Biochemist: The target is glutaredoxin, a small protein of the thioredoxin fold family. Its site spans helices, a strand and neighboring loops.

Target sequence: MMSEDFGEEDSFGARAMQERTHAELQEMVSSHNILAFIKGNRLMPQCGYSGTLVNILQSLSVPFETVDVLADERIRQGIKDFSNWPTIPQLYLGGEFIGGADIVIELFQSGELQEMIEVAAAS

Starting binder: MSEEKREIAEILEKLVNKLQLATSKLILGVRILERQGADPNIIKYGKQAIDELIEIRKAILAVIESI

This is the structural model for those sequences.
């Protein structure tokens, strides 16, 4: 019975699911110039950090997409493993992981975020 | 003891943030150089540096989790 060796069998099955989730996440980040993984949606962010990230992106008046990690636990855990970053929100530009809220704030305040978005859009 | 570990974790978390900030800026610089047609070896070394920074970040995060 699988319960006797729960950790190992779940680990192998979880690894297979993790690989499928990684492929799905790669597709998502590659399909959008600007993609943010947040808690909640862009109209109702569920944490202050997610709200701050959305506000920054909205202030730039550029198209962006969000994924609500609260809607899918596979995505919530998967995106942390995908980026090797332990927290939400997470910003992706041109398929590249940029950072969470604190990093995005600093890049925004320095003007570098706007430049990075322009570079991602030009490809 | 618990307070000491929390202080260490806070320091390491700040270092992780500074490290990712540097990584993100390097990603920007490499992408700009690619657009400008820079030497492929320069691009390769830049991307290798990004990968190394990510590995360092992973190691620091693992230390944070262990304390």
């Amino acid at each position: 019975m699988m319960s006797e060796d729960f950790g190992e069998e779940d680990s192998f099955g979880a690894r297979a699911m993790q690989e499928r989730t990684h492929a799905e996440l790669q597709e998502m980040v590659s399909s959008h110039n600007i993609l943010a993984f947040i808690k909640g949606n862009r109209l109702m962010p569920q944490c202050g950090y997610s709200g701050t990230l959305v506000n920054i992106l909205q202030s730039l008046s550029v198209p962006f997409e969000t994924v609500d990690v609260l809607a899918d636990e596979r995505i919530r855990q998967g995106i942390k493993d995908f980026s090797n970053w332990p927290t939400i929100p997470q910003l992706y530009l041109g398929g590249e992981f940029i950072g969470g809220a604190d990093i995005v704030i600093e890049l925004f305040q320095s003007g570098e975020l706007q430049e990075m978005i322009e570079v991602a859009a030009a490809s | 003891m618990s307070e000491e570990k929390r202080e260490i974790a806070e320091i390491l978390e700040k270092l992780v943030n500074k490290l990712q900030l540097a990584t993100s800026k390097l990603i920007l610089g490499v992408r700009i150089l690619e657009r400008q047609g820079a030497d492929p070896n320069i691009i390769k070394y830049g991307k290798q540096a990004i990968d190394e920074l990510i590995e360092i970040r992973k190691a620091i995060l693992a230390v944070i989790e262990s304390i």

How do they meet?

Structural biologist: Every structure and outcome here is a model's prediction, so effects on binding are plausible guesses rather than measurements. The binder has 67 residues, and any higher number belongs to the target. Its first helix runs past W85, the E96–G99 strand and the helical surface from I103 to A122. Its second meets S83–P86.

Biochemist: The first trial is V16I+S24L+L28V+R57L. V16 and R57 lie against W85, S24 and R57 hydrogen-bond to the backbone of I98 and S83 respectively, and L28 touches E115, M116 and V119.

Structural biologist: It underperforms badly in silico, with no reliable binding mode. Leucine can make neither side-chain hydrogen bond and may be too bulky at 24, but the four effects can't be separated. The starting design remains the parent sequence, our running best.

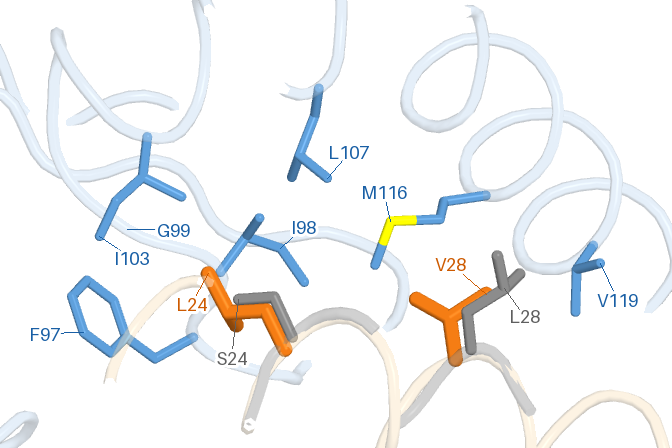
S24L+L28V on the parent's pose near target I98, M116 and V119, with old side chains gray, new ones orange and target residues blue. In every panel, a dashed line is a polar contact in that particular model; the text goes by what most predictions agree on, which may be fewer bonds.

Biochemist: What about L61Y, where a second-helix leucine rests on P86?

Structural biologist: It ties with the parent sequence and isn't kept. Tyrosine reaches W85 as well as P86, without evident benefit.

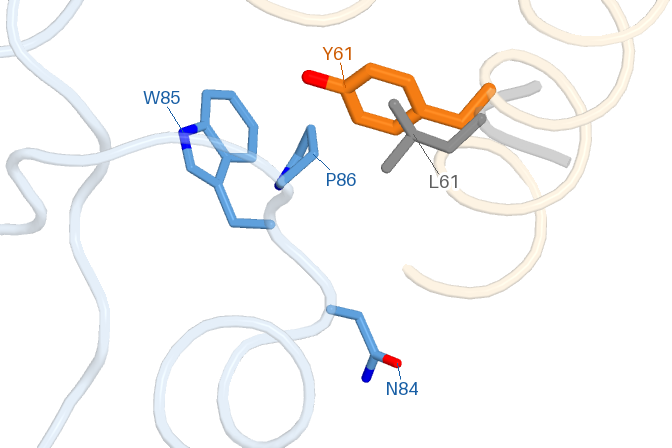
L61Y beside target N84, W85 and P86.

Biochemist: L21T+S24R changes the leucine against E106 and L107 and the serine bonded to I98.

Structural biologist: That underperforms heavily, and the model finds no convincing placement. Arginine may crowd the strand, while threonine offers less nonpolar surface than leucine.

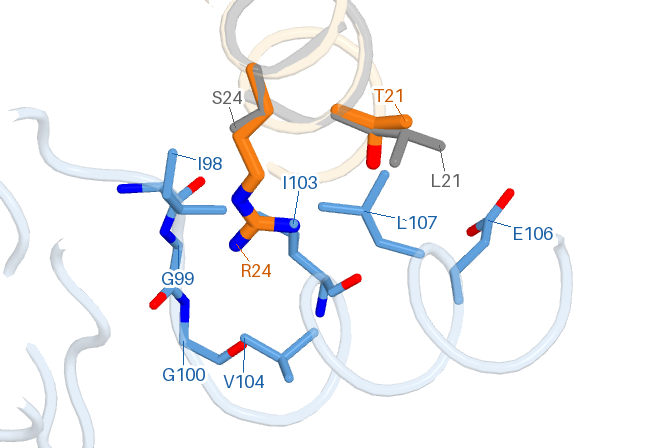
L21T+S24R on the parent's pose near target I98, E106 and L107.

Biochemist: And R35L? That arginine, late in the first helix, touches A122.

Structural biologist: It outperforms in silico and becomes the parent sequence. Leucine only grazes V119 and A122. An uncharged side chain may suit these nonpolar neighbors, though such light contact explains little.

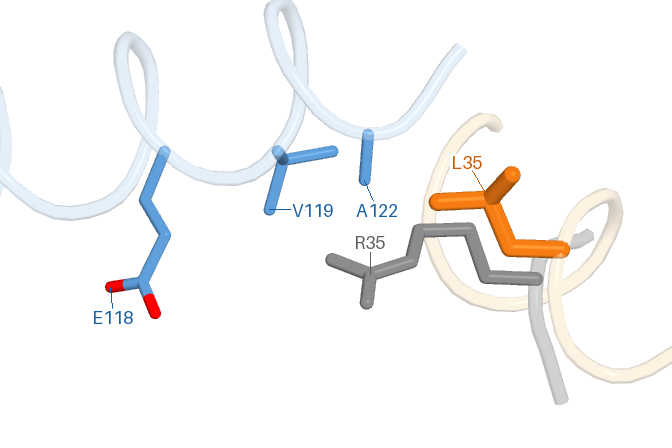
R35L near target E118, V119 and A122.

Biochemist: L21F+K25Y puts rings where L21 meets E106 and L107 and where K25 forms a salt bridge with E112.

Structural biologist: The pair underperforms by a wide margin, leaving no trustworthy pose. Two aromatics may be too much bulk here, and tyrosine lacks the charge to pair with E112.

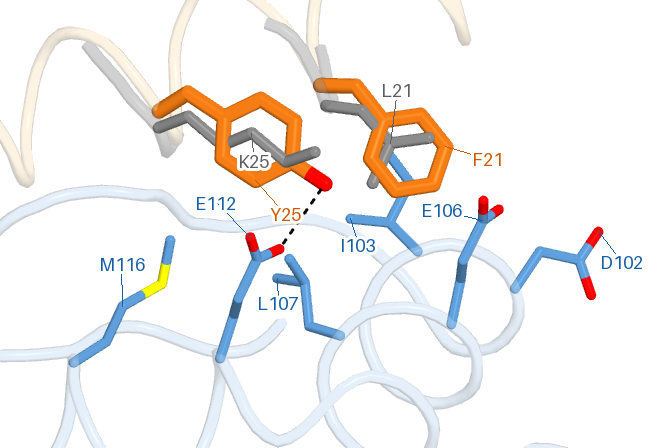
L21F+K25Y near target E106, L107 and E112.

Biochemist: R31 touches V119 and S123, at the target's C-terminus. How does R31H fare?

Structural biologist: It underperforms sharply. Yet histidine stays against V119 and hydrogen-bonds to its backbone and to S123, so the contacts don't account for the drop.

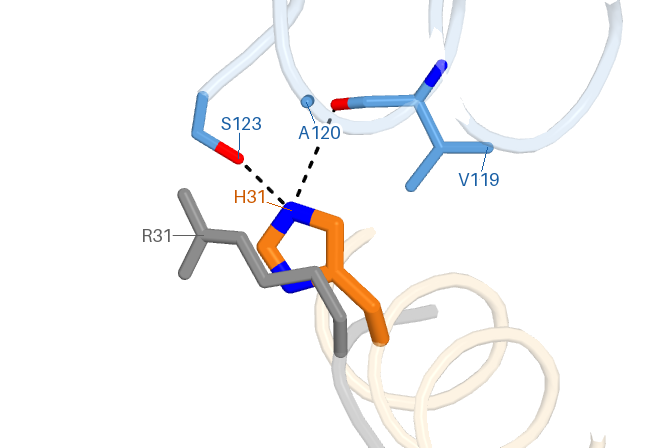
R31H beside target V119, A120 and S123.

Biochemist: In N17R+G29R, the asparagine only brushes W85, D102 and I103, and the glycine has no steady partner.

Structural biologist: Together they outperform the parent sequence, and both carry forward. R17 lies against D102 and forms a salt bridge with E106, while R29 pairs with E112 and E115. K25 also gains contact with L107, and L28 with E115. Complementing the acidic surface probably helps, though neither arginine is added alone.

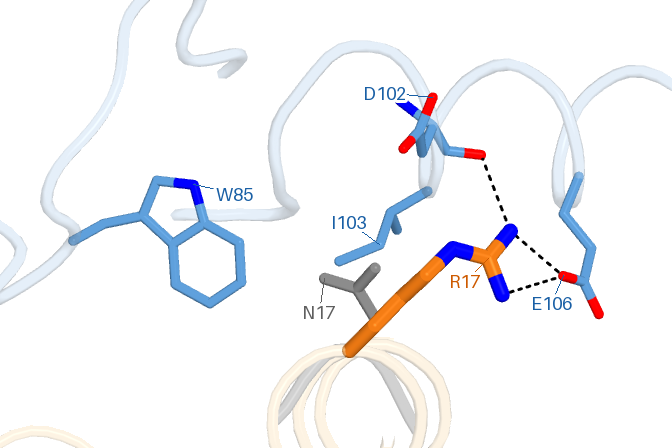
N17R near target W85, D102, I103 and E106.

Biochemist: Next is L21F+R57L. L21 sits on E106 and L107; R57 bonds to the S83 backbone and touches W85 and F97.

Structural biologist: This underperforms, and the binder docks differently. F21 meets D102, I103 and E106 but not L107, and L57 retains only W85. Either the ring's bulk or the lost hydrogen bond could drive the shift.

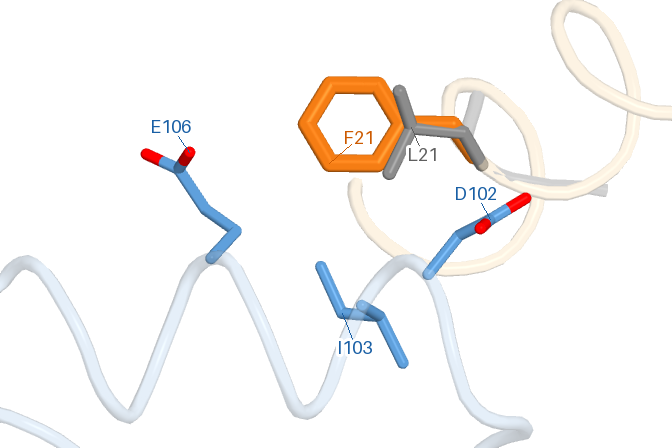
L21F near target D102, I103 and E106, with the old binder overlaid on the new pose.

Biochemist: R31A+K58A trims R31, which touches V119 and bonds to S123, and K58, which rests on N84.

Structural biologist: The result is level with the parent sequence, which stays. The alanines scarcely reach V119 and N84; L61 picks up N84, and L28 loses V119. Neither long side chain seems essential, so simply losing arginine is unlikely to explain R31H.

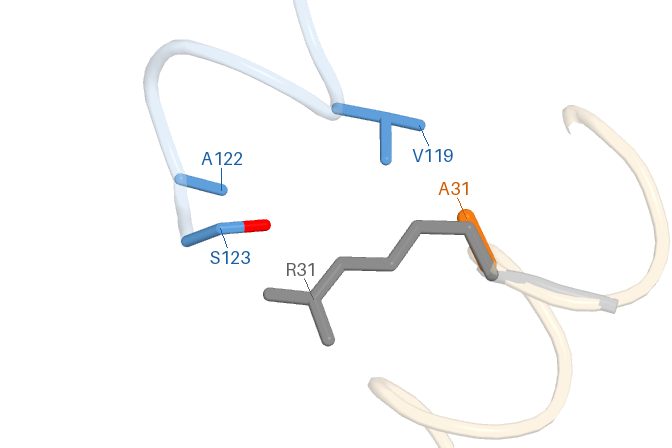
R31A near target V119, A122 and S123.

Biochemist: What of K5E+I11T+L15I+L61Y? The first three positions have no steady target contact, and L61 lies on P86.

Structural biologist: It outperforms in silico, and all four mutations enter the parent sequence. Y61 stays on P86, the others remain off the interface, and Q20 gains packing against I98. Since L61Y alone made no difference earlier, the distant mutations may subtly adjust the helices, but the cause is unresolved.

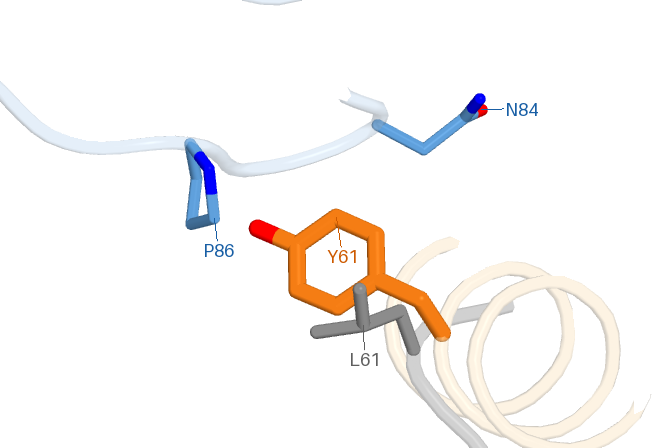
L61Y beside target N84 and P86.

Biochemist: Consider V16D+R17W+Q20M+L21G. V16 touches W85, R17 pairs with D102 and E106, Q20 bonds to the F97 and I98 backbone, and L21 contacts I103, E106 and L107.

Structural biologist: It underperforms severely, with no dependable pose. The mutations remove the groups behind those polar bonds, put a charge where valine met tryptophan and strip away a leucine. Several losses probably compound.

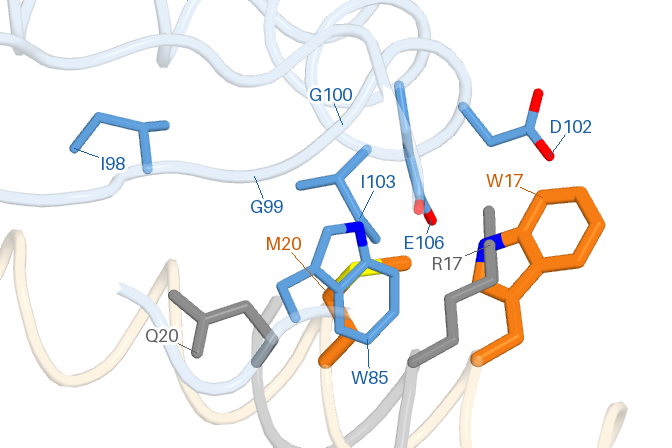
Q20M+R17W near target W85, I98, D102 and E106.

Biochemist: And R17F alone? The arginine lies on D102 and I103, with salt bridges to D102 and E106.

Structural biologist: It performs about equally, so arginine stays. Phenylalanine keeps the packing on D102 and I103 without either salt bridge. Covering that surface may matter as much as charge.

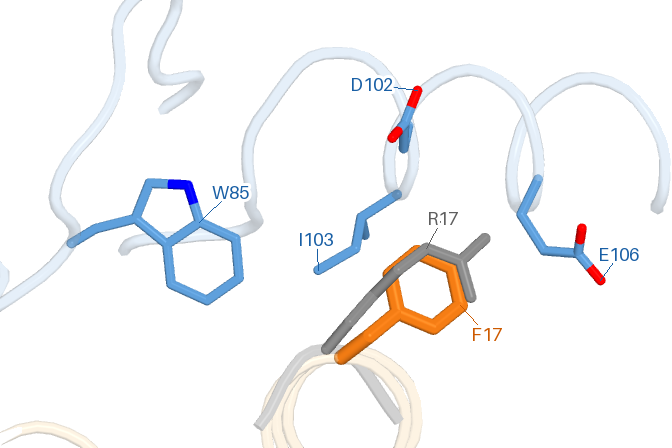
R17F near target D102, I103 and E106.

Biochemist: Q20M+K25L replaces the glutamine bonded to the F97 and I98 backbone and the lysine that touches L107 and pairs with E112.

Structural biologist: This one underperforms. M20 still packs against W85, F97, I98 and I103, and L25 against L107 and E112, but the hydrogen bonds and salt bridge are gone. Packing apparently can't replace them all.

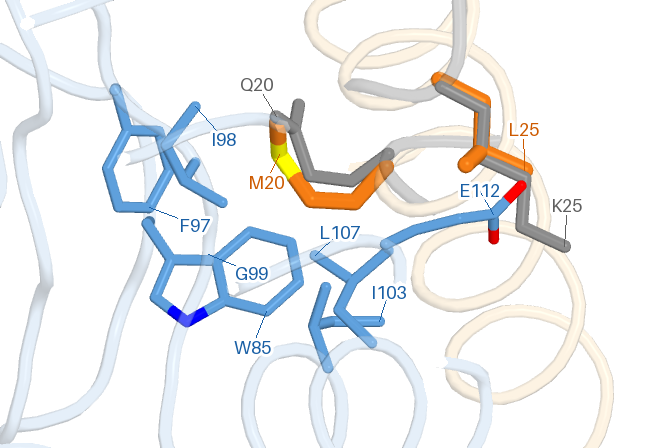
Q20M+K25L near target F97, I98, L107 and E112.

Biochemist: What does K25Q do to that lysine's hold on L107 and E112?

Structural biologist: The variant matches the parent sequence without replacing it. Glutamine loses L107 but hydrogen-bonds to E112, suggesting a neutral donor can stand in for the charge.

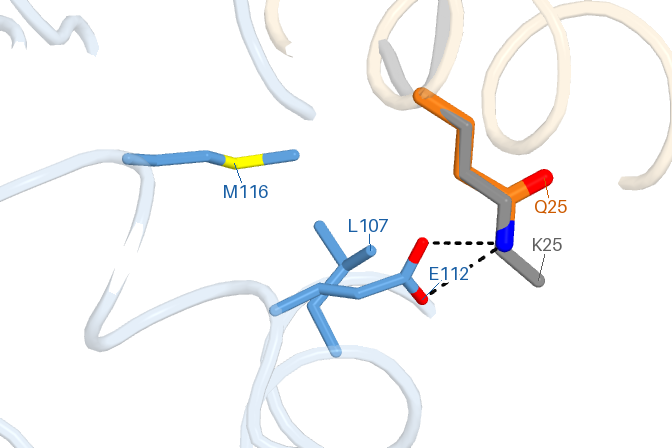
K25Q near target L107, E112 and M116.

Biochemist: Then Q20Y+L21N+R29Q+I32A. Q20 bonds to the strand, L21 covers I103, E106 and L107, R29 pairs with E112 and E115, and I32 skims E115 and V119.

Structural biologist: It underperforms greatly, and no credible complex emerges. Losing the glutamine's amide, the leucine's nonpolar surface and the arginine's charge could each contribute.

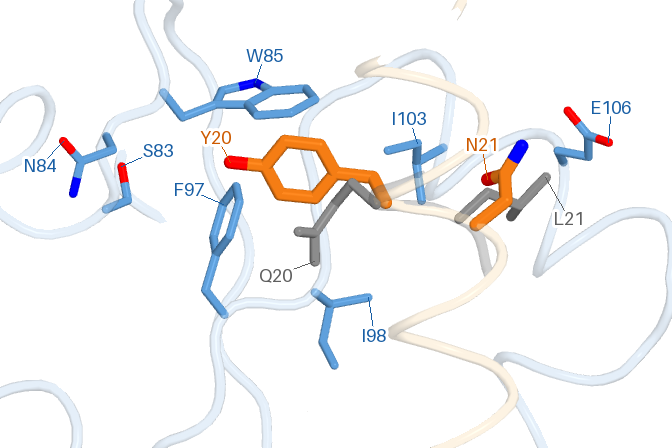
Q20Y+L21N on the parent's pose near target W85, F97, I98 and E106.

Biochemist: How about K25N, again at the lysine facing L107 and E112?

Structural biologist: Asparagine underperforms, making only glancing contact with L107, E112 and M116. It is one methylene shorter than glutamine, so it probably can't reach far enough to bond with E112.

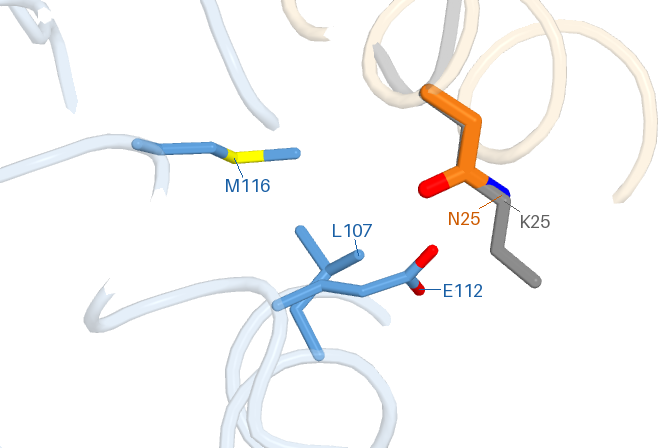
K25N near target L107, E112 and M116.

Biochemist: I27R+L28W changes I27, against E96, and L28, against E112, E115, M116 and V119.

Structural biologist: The combination underperforms, although R27 makes a salt bridge with E96. W28 keeps M116 and V119 but trades the glutamates for L93 and A120, while L35 loses V119. Tryptophan may be oversized, though it isn't tested alone.

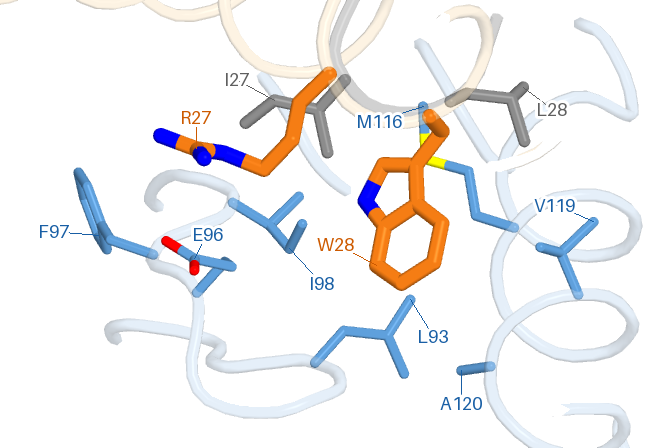
I27R+L28W near target L93, E96, M116 and V119.

Biochemist: In R29D+K58L, the arginine pairs with E112 and E115, and the lysine touches N84.

Structural biologist: It underperforms steeply. D29 has no steady contact, L28 loses E112 and L35 loses V119, while L58 still touches N84. Since 58 tolerated alanine, the likelier cause is repulsion between aspartate and the target's glutamates.

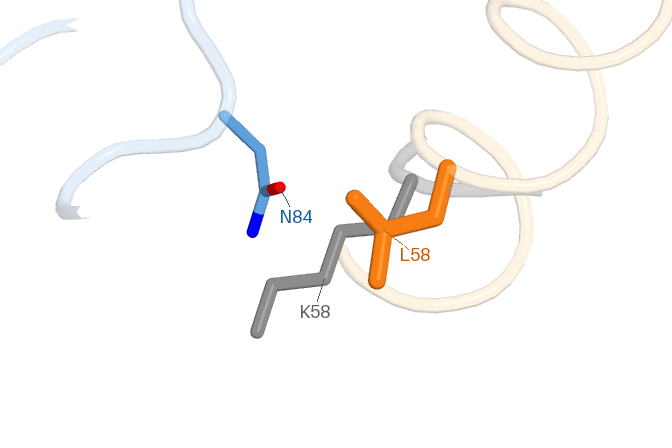
K58L beside target N84.

Biochemist: What about S24G+L28F+I32P+K58H? S24 bonds to I98, L28 contacts E112, E115, M116 and V119, I32 grazes E115 and V119, and K58 touches N84.

Structural biologist: It comes out even and isn't adopted. G24 loses the hydrogen bond, but F28 spreads across L93, E96, I98, M116, V119 and A120. P32 meets V119, and H58 keeps N84. R31 gains bonds to E96 and the G94 backbone, R29 loses its E112 salt bridge, and L35 moves from V119 to S123. Gains may offset losses, including proline's usual strain on a helix.

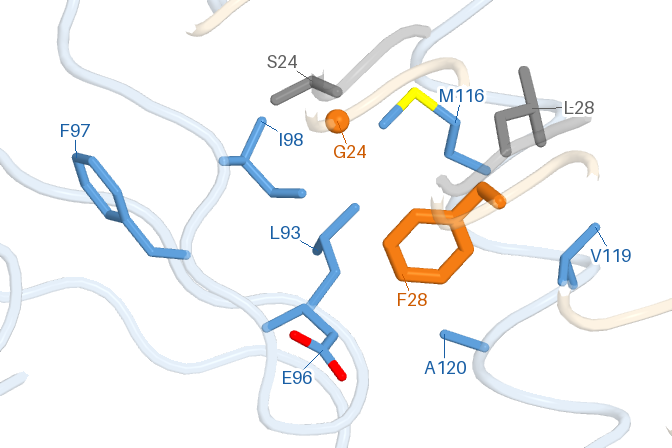
S24G+L28F near target L93, I98, M116 and V119.

Biochemist: Which design is best overall?

Structural biologist: The one carrying K5E+I11T+L15I+N17R+G29R+R35L+L61Y. It far outperforms the starting design in silico, with a confidently predicted interface.

Final binder: MSEEEREIAETLEKIVRKLQLATSKLILRVRILELQGADPNIIKYGKQAIDELIEIRKAIYAVIESI

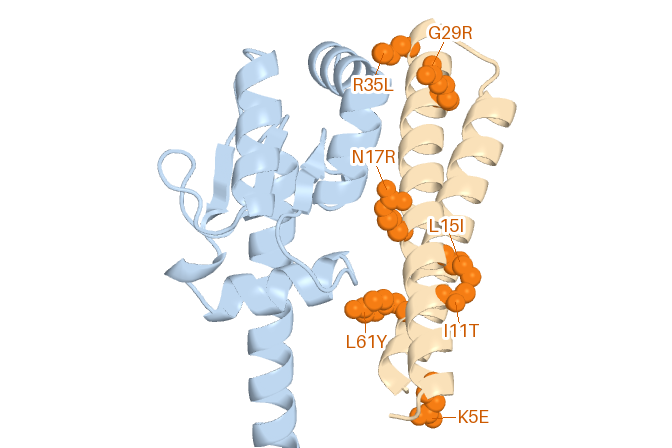
The final complex, with the target pale blue, the binder pale orange and side chains differing from the start as orange spheres.

Biochemist: So what does this target want from a binder?

Structural biologist: The predictions favor a first helix that combines hydrogen bonds to the target's strand with nonpolar packing. That means glutamine at 20 for the F97 and I98 backbone, a small residue at 24, leucine at 21 against I103 and L107, and leucine at 28, or possibly phenylalanine, against M116 and V119. V16 and R57 cover W85, with R57 also bonding to the backbone nearby. These preferences all rest on combined mutations.

Around that core, they favor arginine at 29 and a long hydrogen-bond donor, lysine or glutamine, at 25, both facing E112. Position 17 takes arginine or phenylalanine over D102 and I103, and leucine beats arginine at 35. Positions 58 and 61 look more forgiving. The predictions argue against asparagine at 25 and histidine at 31 and, less directly, against bulk at 24, replacing L21 or Q20, and negative charge at 29.